Interviewer: The target is a glutaredoxin from Gammaproteobacteria: MPRYILDESKIHPRIQSTVENSFREVVEEVISMVEKEPVVVIGMAGNPNCKRACKILDKQKKAYRYVEYGSYLKEWRKRNALKMWTGWKTFPMVFIDGILIGGAEDLKKWGQGE

The starting design is an antibody Fv: VH: EVQLQESGPSLVKPSQTLSLTCSVTGDSDNFVYWNWIRKFPGNKLEYMGYIIFGEYTRYNPSLESRISITRDTSKNQYYLQLNSVTTEDTATYFCARQDVFTLDLYWGQGTTLTVSS VL: QAVVTQESALTTSPGETVTLTCRSSTGPEALRHYLNWVQEKPDHLFTGLIGGTSNRIPGVPARFSGSLIGDKAALTITGAQTEDEAIYFCALLYRRLWVFGGGTKLTVL

The two are predicted to dock like this:
Amino acid sequence: MPRYILDESKIHPRIQSTVENSFREVVEEVISMVEKEPVVVIGMAGNPNCKRACKILDKQKKAYRYVEYGSYLKEWRKRNALKMWTGWKTFPMVFIDGILIGGAEDLKKWGQGE
Amino acid sequence: EVQLQESGPSLVKPSQTLSLTCSVTGDSDNFVYWNWIRKFPGNKLEYMGYIIFGEYTRYNPSLESRISITRDTSKNQYYLQLNSVTTEDTATYFCARQDVFTLDLYWGQGTTLTVSS
Amino acid sequence: QAVVTQESALTTSPGETVTLTCRSSTGPEALRHYLNWVQEKPDHLFTGLIGGTSNRIPGVPARFSGSLIGDKAALTITGAQTEDEAIYFCALLYRRLWVFGGGTKLTVL
Repeated sequence: MPRYILDESKIHPRIQSTVENSFREVVEEVISMVEKEPVVVIGMAGNPNCKRACKILDKQKKAYRYVEYGSYLKEWRKRNALKMWTGWKTFPMVFIDGILIGGAEDLKKWGQGE
Repeated sequence: EVQLQESGPSLVKPSQTLSLTCSVTGDSDNFVYWNWIRKFPGNKLEYMGYIIFGEYTRYNPSLESRISITRDTSKNQYYLQLNSVTTEDTATYFCARQDVFTLDLYWGQGTTLTVSS
Repeated sequence: QAVVTQESALTTSPGETVTLTCRSSTGPEALRHYLNWVQEKPDHLFTGLIGGTSNRIPGVPARFSGSLIGDKAALTITGAQTEDEAIYFCALLYRRLWVFGGGTKLTVL
């Protein structure tokens, strides 16, 4: 059963442009990255799990793309757009082959371990 | 150690469907691209495509209308189907294991297929 | 689309250092992290040598190394041996698909 997303037909025309364009460029930026790169990590500054995900990948000299969208109080609207797009509520967001696999704990669990 | 072995027919007639199997033995990992690659007479290599996570695929655009790659994790096998073959599909076909993170490629032994009347 | 170019043939002698190169039509940026080297011996024996441009795949002899030289990826064989006579392909990962070069035939005399 797919997650609930409000149907476009249920959004009043007066606000439809606002909803469609809210931080759209941020989402499009990440879509472009995950299409090009085998491994993409989307994070935020000062987040221990973002550091942990990068540490896991760095130990094995992995090729990956890491991008930060602000810190706790900075750029939270951009991060909200990414959360609304993916349905994933926390950072990091780890993408492999364009597929969201979860956060740092999921990356560790899916790997062969260390 | 991981070992890969291709199997299938050595001869197929034009317009038929080529079906090959890659059998994998040894440890396996969730973060692996399972690839198909072919080598034509004249030493030209062509990348065909991959499957990852048992169901996500991407194919060489030149083959996209004819190719299908699938996996049966219970048998530790993955498969290549290539529809509507012609003599230009005559090649040695390889399966290859690719680590997502290091990009290391581990090649199978190859199987030669001839497309002829 | 991406085109990967290699020398067609090179000749060396046992004990010498030889360098094979690989250039991409997309420019050098992808070569920094997404270039592999593969050795082919008779009959169709393919062995991966280098992953991610510079990392020797486990089990590969130490005489093989990968690097960047200028705008090209390079495979260097330090102290070539007669069994290194083979065809060497570079492979670029571009938009998650591999693009192979034409191969370099290395002769060791």

How does it sit?

Designer: The structures and outcomes here are all computed, not measured. Numbering is sequential along each chain, and binder residues carry VH or VL. VH F31, VH F53 and VH F101 cover a hydrophobic patch around target I96. Beside it, VH Y33, VH Y50 and VL R96 converge on target D97, while VL Y34 meets the target's E37 and P38 loop.

Interviewer: VH I52 rests against target D97. What does VH I52N do?

Designer: It is predicted to be deleterious. No reliable pose emerges, but a polar amide may be a poor substitute for isoleucine's nonpolar bulk.

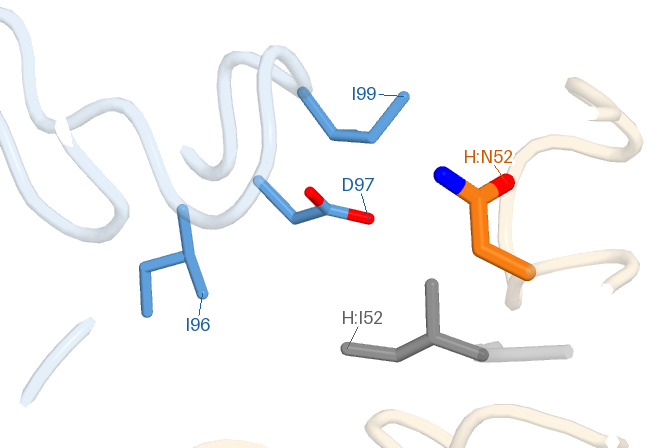
VH I52N near target I96, D97 and I99, with the old side chain gray, the new one orange and target residues blue. Each close-up shows one of several predicted models, with close polar atoms joined by dashes; the text goes by what most predictions agree on, which may be fewer bonds.

Interviewer: VH Y50 hydrogen-bonds to target D97, and VH V100 touches target I96. What about VH Y50R + VH V100L?

Designer: The pair is predicted to be deleterious, and its placement is uncertain. Arginine may fit poorly despite its complementary charge, or leucine may have the wrong shape.

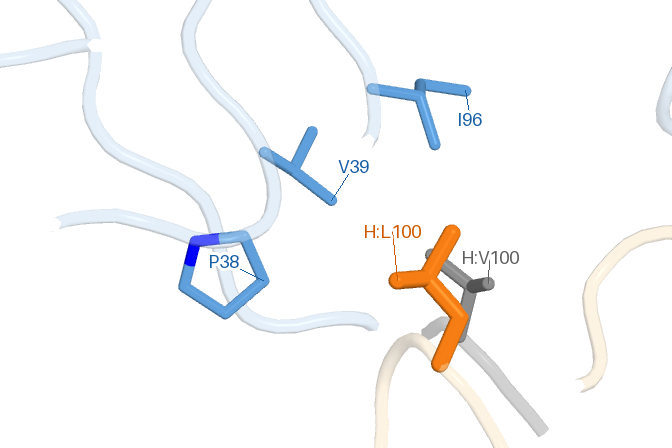
VH V100L with target P38, V39 and I96.

Interviewer: And VH V100F + VH F101L? Both old residues touch target I96, and VH F101 also meets target V39, L57 and K62, with a backbone hydrogen bond to A63.

Designer: This mutant is predicted to be deleterious. There is no dependable structure, though moving the ring one position along could underfill one site and crowd the other.

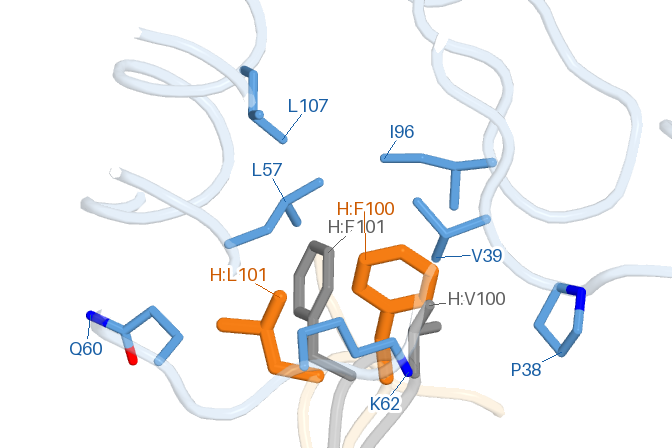
VH V100F + VH F101L among target V39, L57, K62 and I96.

Interviewer: VH S28 has no lasting contact with the target. What comes of VH S28R?

Designer: The predicted effect is neutral. Arginine finds no steady partner either, which probably explains it. The starting design remains the best design so far.

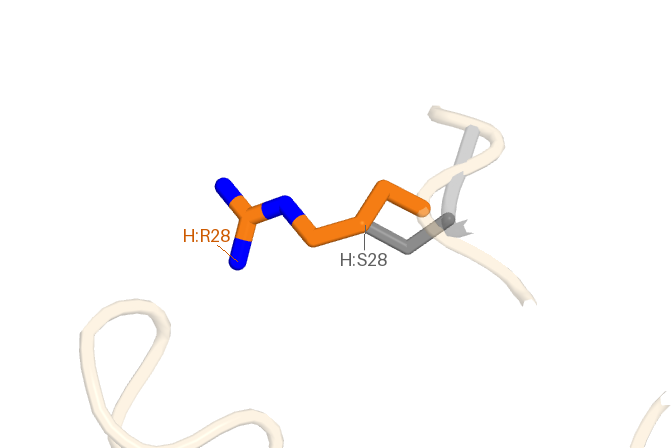
VH S28R, with no target residue close enough to draw.

Interviewer: VL R96 forms a salt bridge with target D97 and a hydrogen bond to the target's V34 backbone. How does VL R96L fare?

Designer: It is predicted to be beneficial and is carried forward. Leucine lies against target E35, E37, P38 and D97. Arginine's polar bonds go, as do the VH R58 salt bridge to target E35 and the VH F101 backbone bond. Even acidic residues offer carbon surface, and a close fit there may outweigh exposed charge pairs that compete with water.

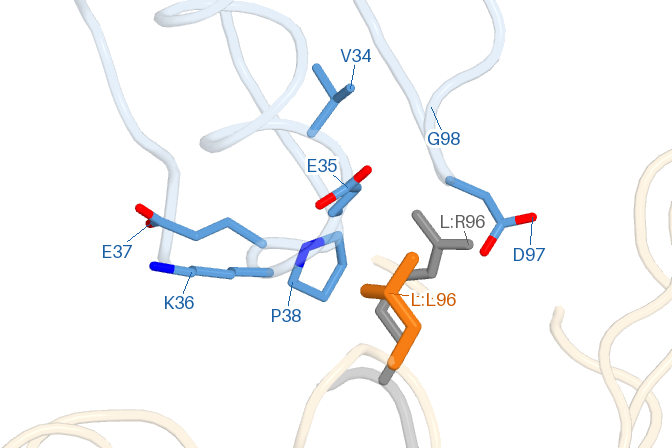
VL R96L beside target E35, E37, P38 and D97.

Interviewer: VL Y34 hydrogen-bonds to target E37 and leans on both E37 and P38. What about VL Y34D?

Designer: That is predicted to be strongly deleterious, with no trustworthy pose. Aspartate probably loses the ring's packing while bringing negative charge toward the target glutamate.

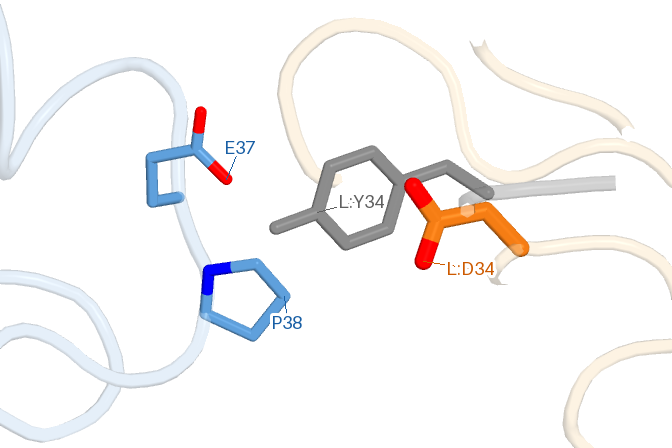
VL Y34D with target E37 and P38.

Interviewer: VH Y56 touches target I99, and VH D99 pairs with target K62. What does VH Y56D + VH D99R do?

Designer: Together they are predicted to be strongly deleterious, and the binding mode is unresolved. Either could be responsible: one puts a charge by a hydrophobic side chain, and the other could turn attraction to lysine into repulsion.

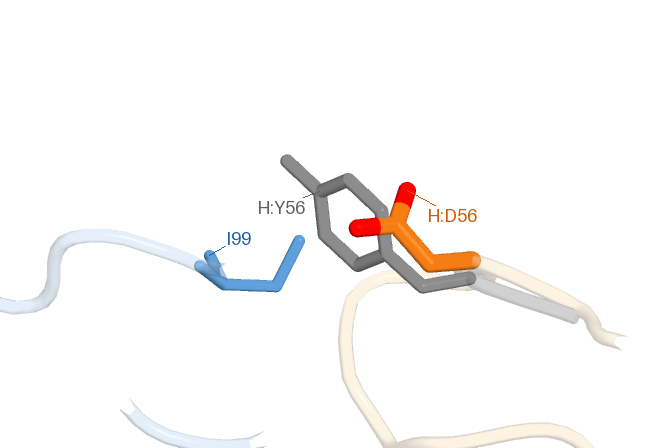
VH Y56D near target I99, with the mutant laid onto the earlier design's pose.

Interviewer: VH F101 still sits among target V39, L57, K62 and I96. And VH F101D?

Designer: A strongly deleterious effect is predicted. No pose is convincing, but burying a carboxylate in this largely hydrophobic site probably costs more than the nearby lysine could repay.

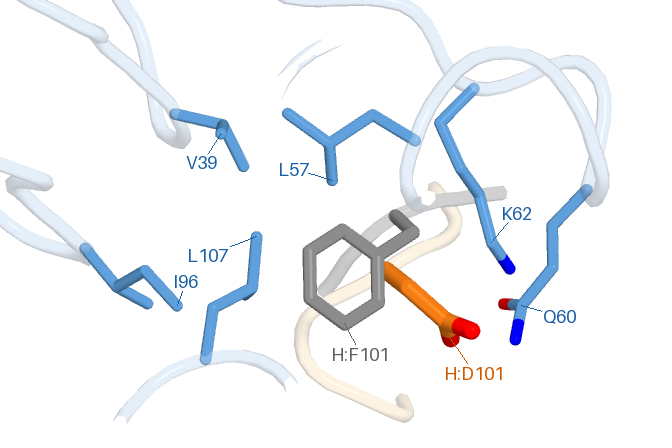
VH F101D laid onto the earlier design's pose, among target V39, L57, K62 and I96.

Interviewer: Back at VH I52, against target D97, what does VH I52P give?

Designer: Proline is predicted to be strongly deleterious, leaving the complex ill-defined. Like asparagine, it gives up isoleucine's shape, and it may also distort the CDR-H2 backbone.

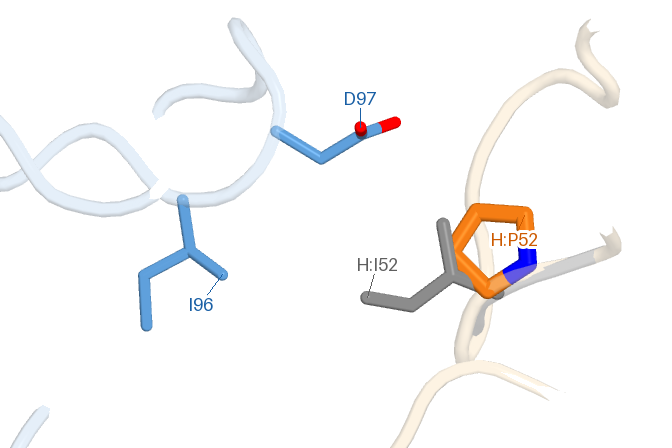
VH I52P laid onto the earlier design's pose, near target I96 and D97.

Interviewer: VH Y33 touches and hydrogen-bonds to target D97, while VL H33 has no steady target partner. What about VH Y33T + VL H33N?

Designer: This pair is predicted to be beneficial, and both edits join the best design so far. Threonine only grazes target D97, and asparagine makes no lasting contact. Elsewhere, VH N30 gains a hydrogen bond to the target's W110 backbone, and VH R58 gains one to its D97 backbone. Removing a bulky ring may let the loops settle, but neither edit can be credited alone.

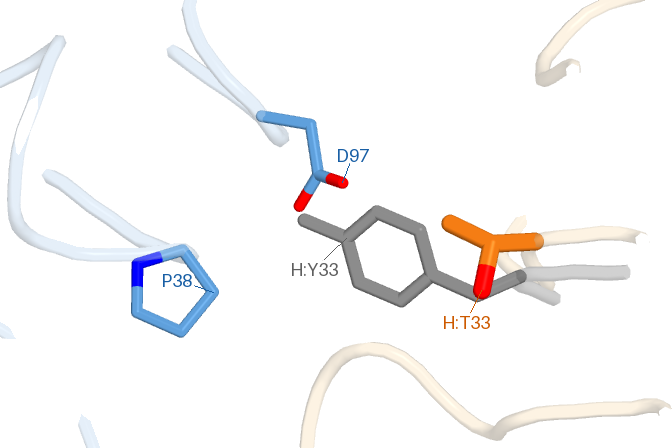
VH Y33T with target P38 and D97.

Interviewer: VH Y56 covers target I99, and VL L96 meets target E35, E37, P38 and D97. How does VH Y56E + VL L96I do?

Designer: It is predicted to be strongly deleterious, and no clear arrangement emerges. An acid beside target I99 is again a suspect, though isoleucine's branching could also spoil the fit that leucine had.

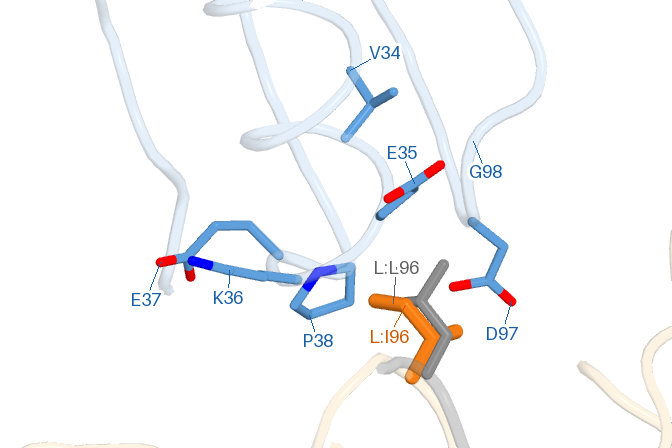
VL L96I beside target E35, E37, P38 and D97.

Interviewer: VH Y50 still touches and hydrogen-bonds to target D97. What does VH Y50H do?

Designer: Histidine is predicted to be beneficial, so it is kept. It preserves both contacts, while VH R58 gains packing and a salt bridge with target D97, and VH L103 reaches target P38. The smaller ring seems to keep the hydrogen bond while letting its neighbors approach.

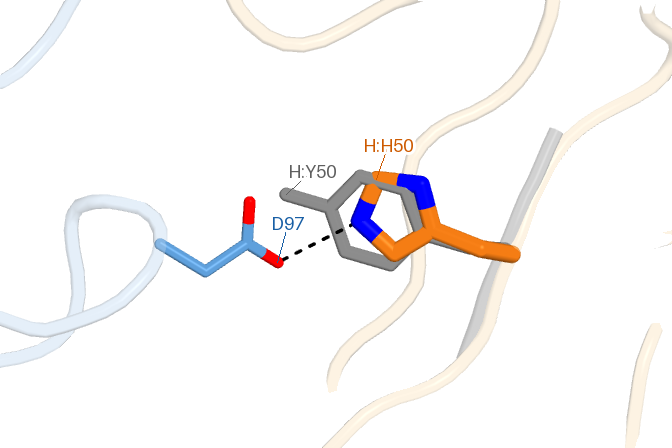
VH Y50H with target D97.

Interviewer: VL L96 now spans target E35 through P38, as well as D97. And VL L96V?

Designer: The prediction is strongly deleterious. Valine touches only target P38. VH H50 also loses its packing against target D97, and VH L103 leaves target P38. Being hydrophobic is apparently not enough here without leucine's reach and shape.

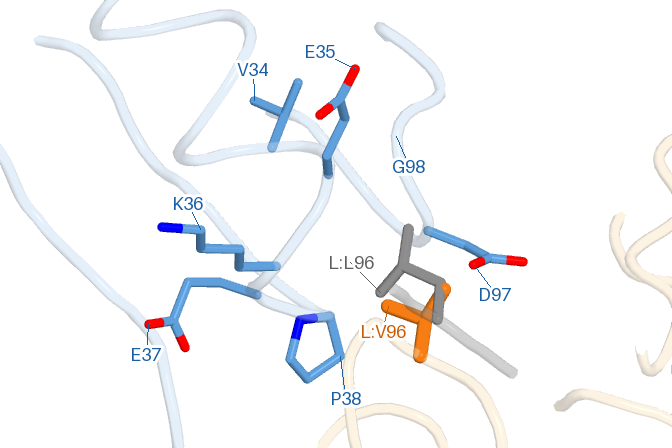
VL L96V beside target E35, K36, E37, P38 and D97.

Interviewer: VH L103 rests on target P38. What about VH L103F?

Designer: It is predicted to be neutral and is not kept. Phenylalanine touches the same proline, so its extra bulk seems to add little. VL R95 no longer sits near the like charge of target K36, without evident gain.

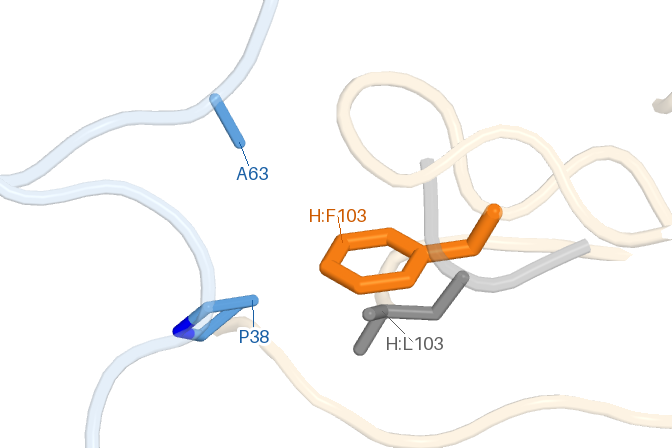
VH L103F with target P38 and A63.

Interviewer: VH N30 lies against target W110 and hydrogen-bonds to its backbone. What does VH N30T change?

Designer: The predicted outcome is neutral, so asparagine stays. Threonine makes both contacts, suggesting that either small polar side chain serves.

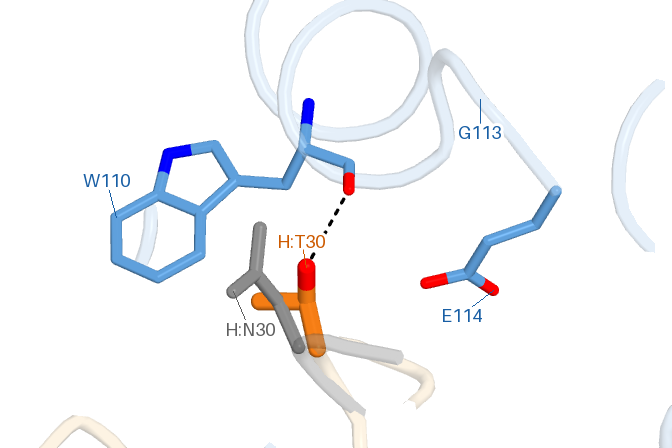
VH N30T near target W110, G113 and E114.

Interviewer: VH D29 has no steady target contact, and VL L96 covers target E35 through P38 and D97. How does VH D29N + VL L96R fare?

Designer: The mutant is predicted to be deleterious. Asparagine stays unengaged. Arginine hydrogen-bonds to the target backbone at V34, E35 and D97, keeps most of the packing, and forms salt bridges with target E35 and D97. However, VH R58 leaves target D97 for E35. The arginines may compete for one aspartate, which fits the earlier preference for leucine, although VH D29N could contribute.

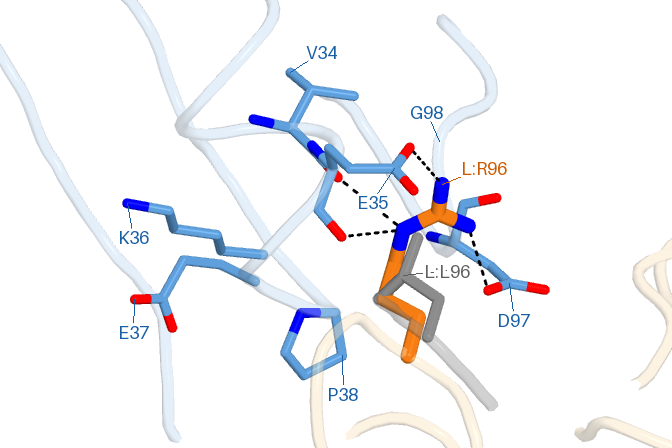
VL L96R beside target V34, E35, E37, P38 and D97.

Interviewer: VH I52 touches target D97, and VH Y56 touches target I99. What about swapping them, with VH I52Y + VH Y56I?

Designer: The swap is predicted to be strongly deleterious. Tyrosine reaches target I96, D97 and I99, isoleucine keeps target I99, and VL N33 gains target A63. But VH F53 loses target I96 and I99, and VL L96 loses target K36. The new ring may displace VH F53 from the hydrophobic patch, though the two edits cannot be separated.

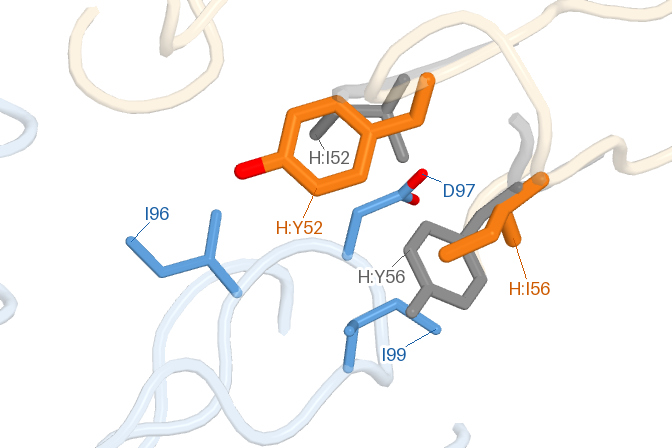
VH I52Y + VH Y56I with target I96, D97 and I99.

Interviewer: VH V100 meets target I96. And VH V100I?

Designer: That edit is predicted to be neutral, and valine stays. Isoleucine adds target P38 and D97 to that contact, but VH L103 loses target P38, so the changes may cancel.

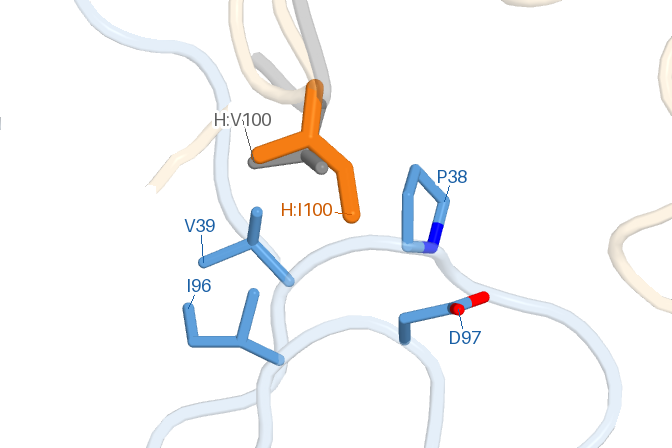
VH V100I among target P38, V39, I96 and D97.

Interviewer: Which design is best overall?

Designer: The one carrying VH Y33T + VH Y50H + VL H33N + VL R96L. Together these edits are predicted to be strongly beneficial relative to the start, with moderate confidence in the modelled interface. Its sequence is: VH: EVQLQESGPSLVKPSQTLSLTCSVTGDSDNFVTWNWIRKFPGNKLEYMGHIIFGEYTRYNPSLESRISITRDTSKNQYYLQLNSVTTEDTATYFCARQDVFTLDLYWGQGTTLTVSS VL: QAVVTQESALTTSPGETVTLTCRSSTGPEALRNYLNWVQEKPDHLFTGLIGGTSNRIPGVPARFSGSLIGDKAALTITGAQTEDEAIYFCALLYRLLWVFGGGTKLTVL

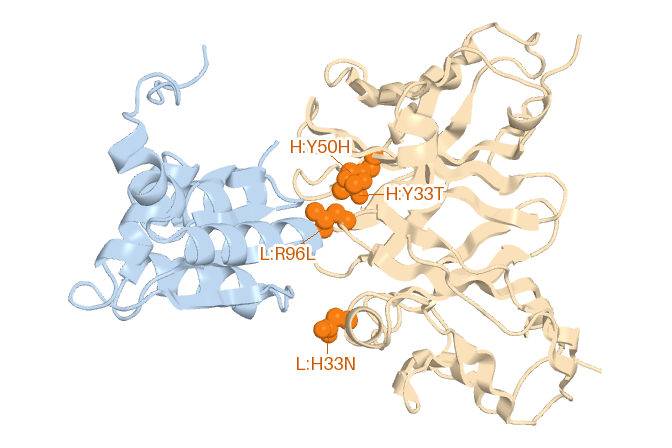
The whole final complex, with the target pale blue, the binder pale orange and side chains that differ from the start as orange spheres.

Interviewer: What does this target want from a binder?

Designer: The predictions favor aromatic cover for its hydrophobic surface: VH F101 against target V39, L57 and I96, and VH Y56 against target I99. VH F31 and VH F53 cover target I96, I101 and W110, though their importance is inferred from contacts rather than direct edits.

Around target D97, they favor a compact hydrogen-bonding ring at VH H50, isoleucine at VH 52, and room for VH R58 to form a salt bridge. Along the target's E35 to P38 stretch, they favor leucine at VL 96 and tyrosine at VL 34. There is some freedom for a small polar residue at VH 30 and for hydrophobic ones at VH 100 and VH 103.

They disfavor aspartate at VH 101 and VL 34, probably acids at VH 56, asparagine or proline at VH 52, and valine or arginine at VL 96. Added contacts seem to bring little when they displace a neighbor that already fits.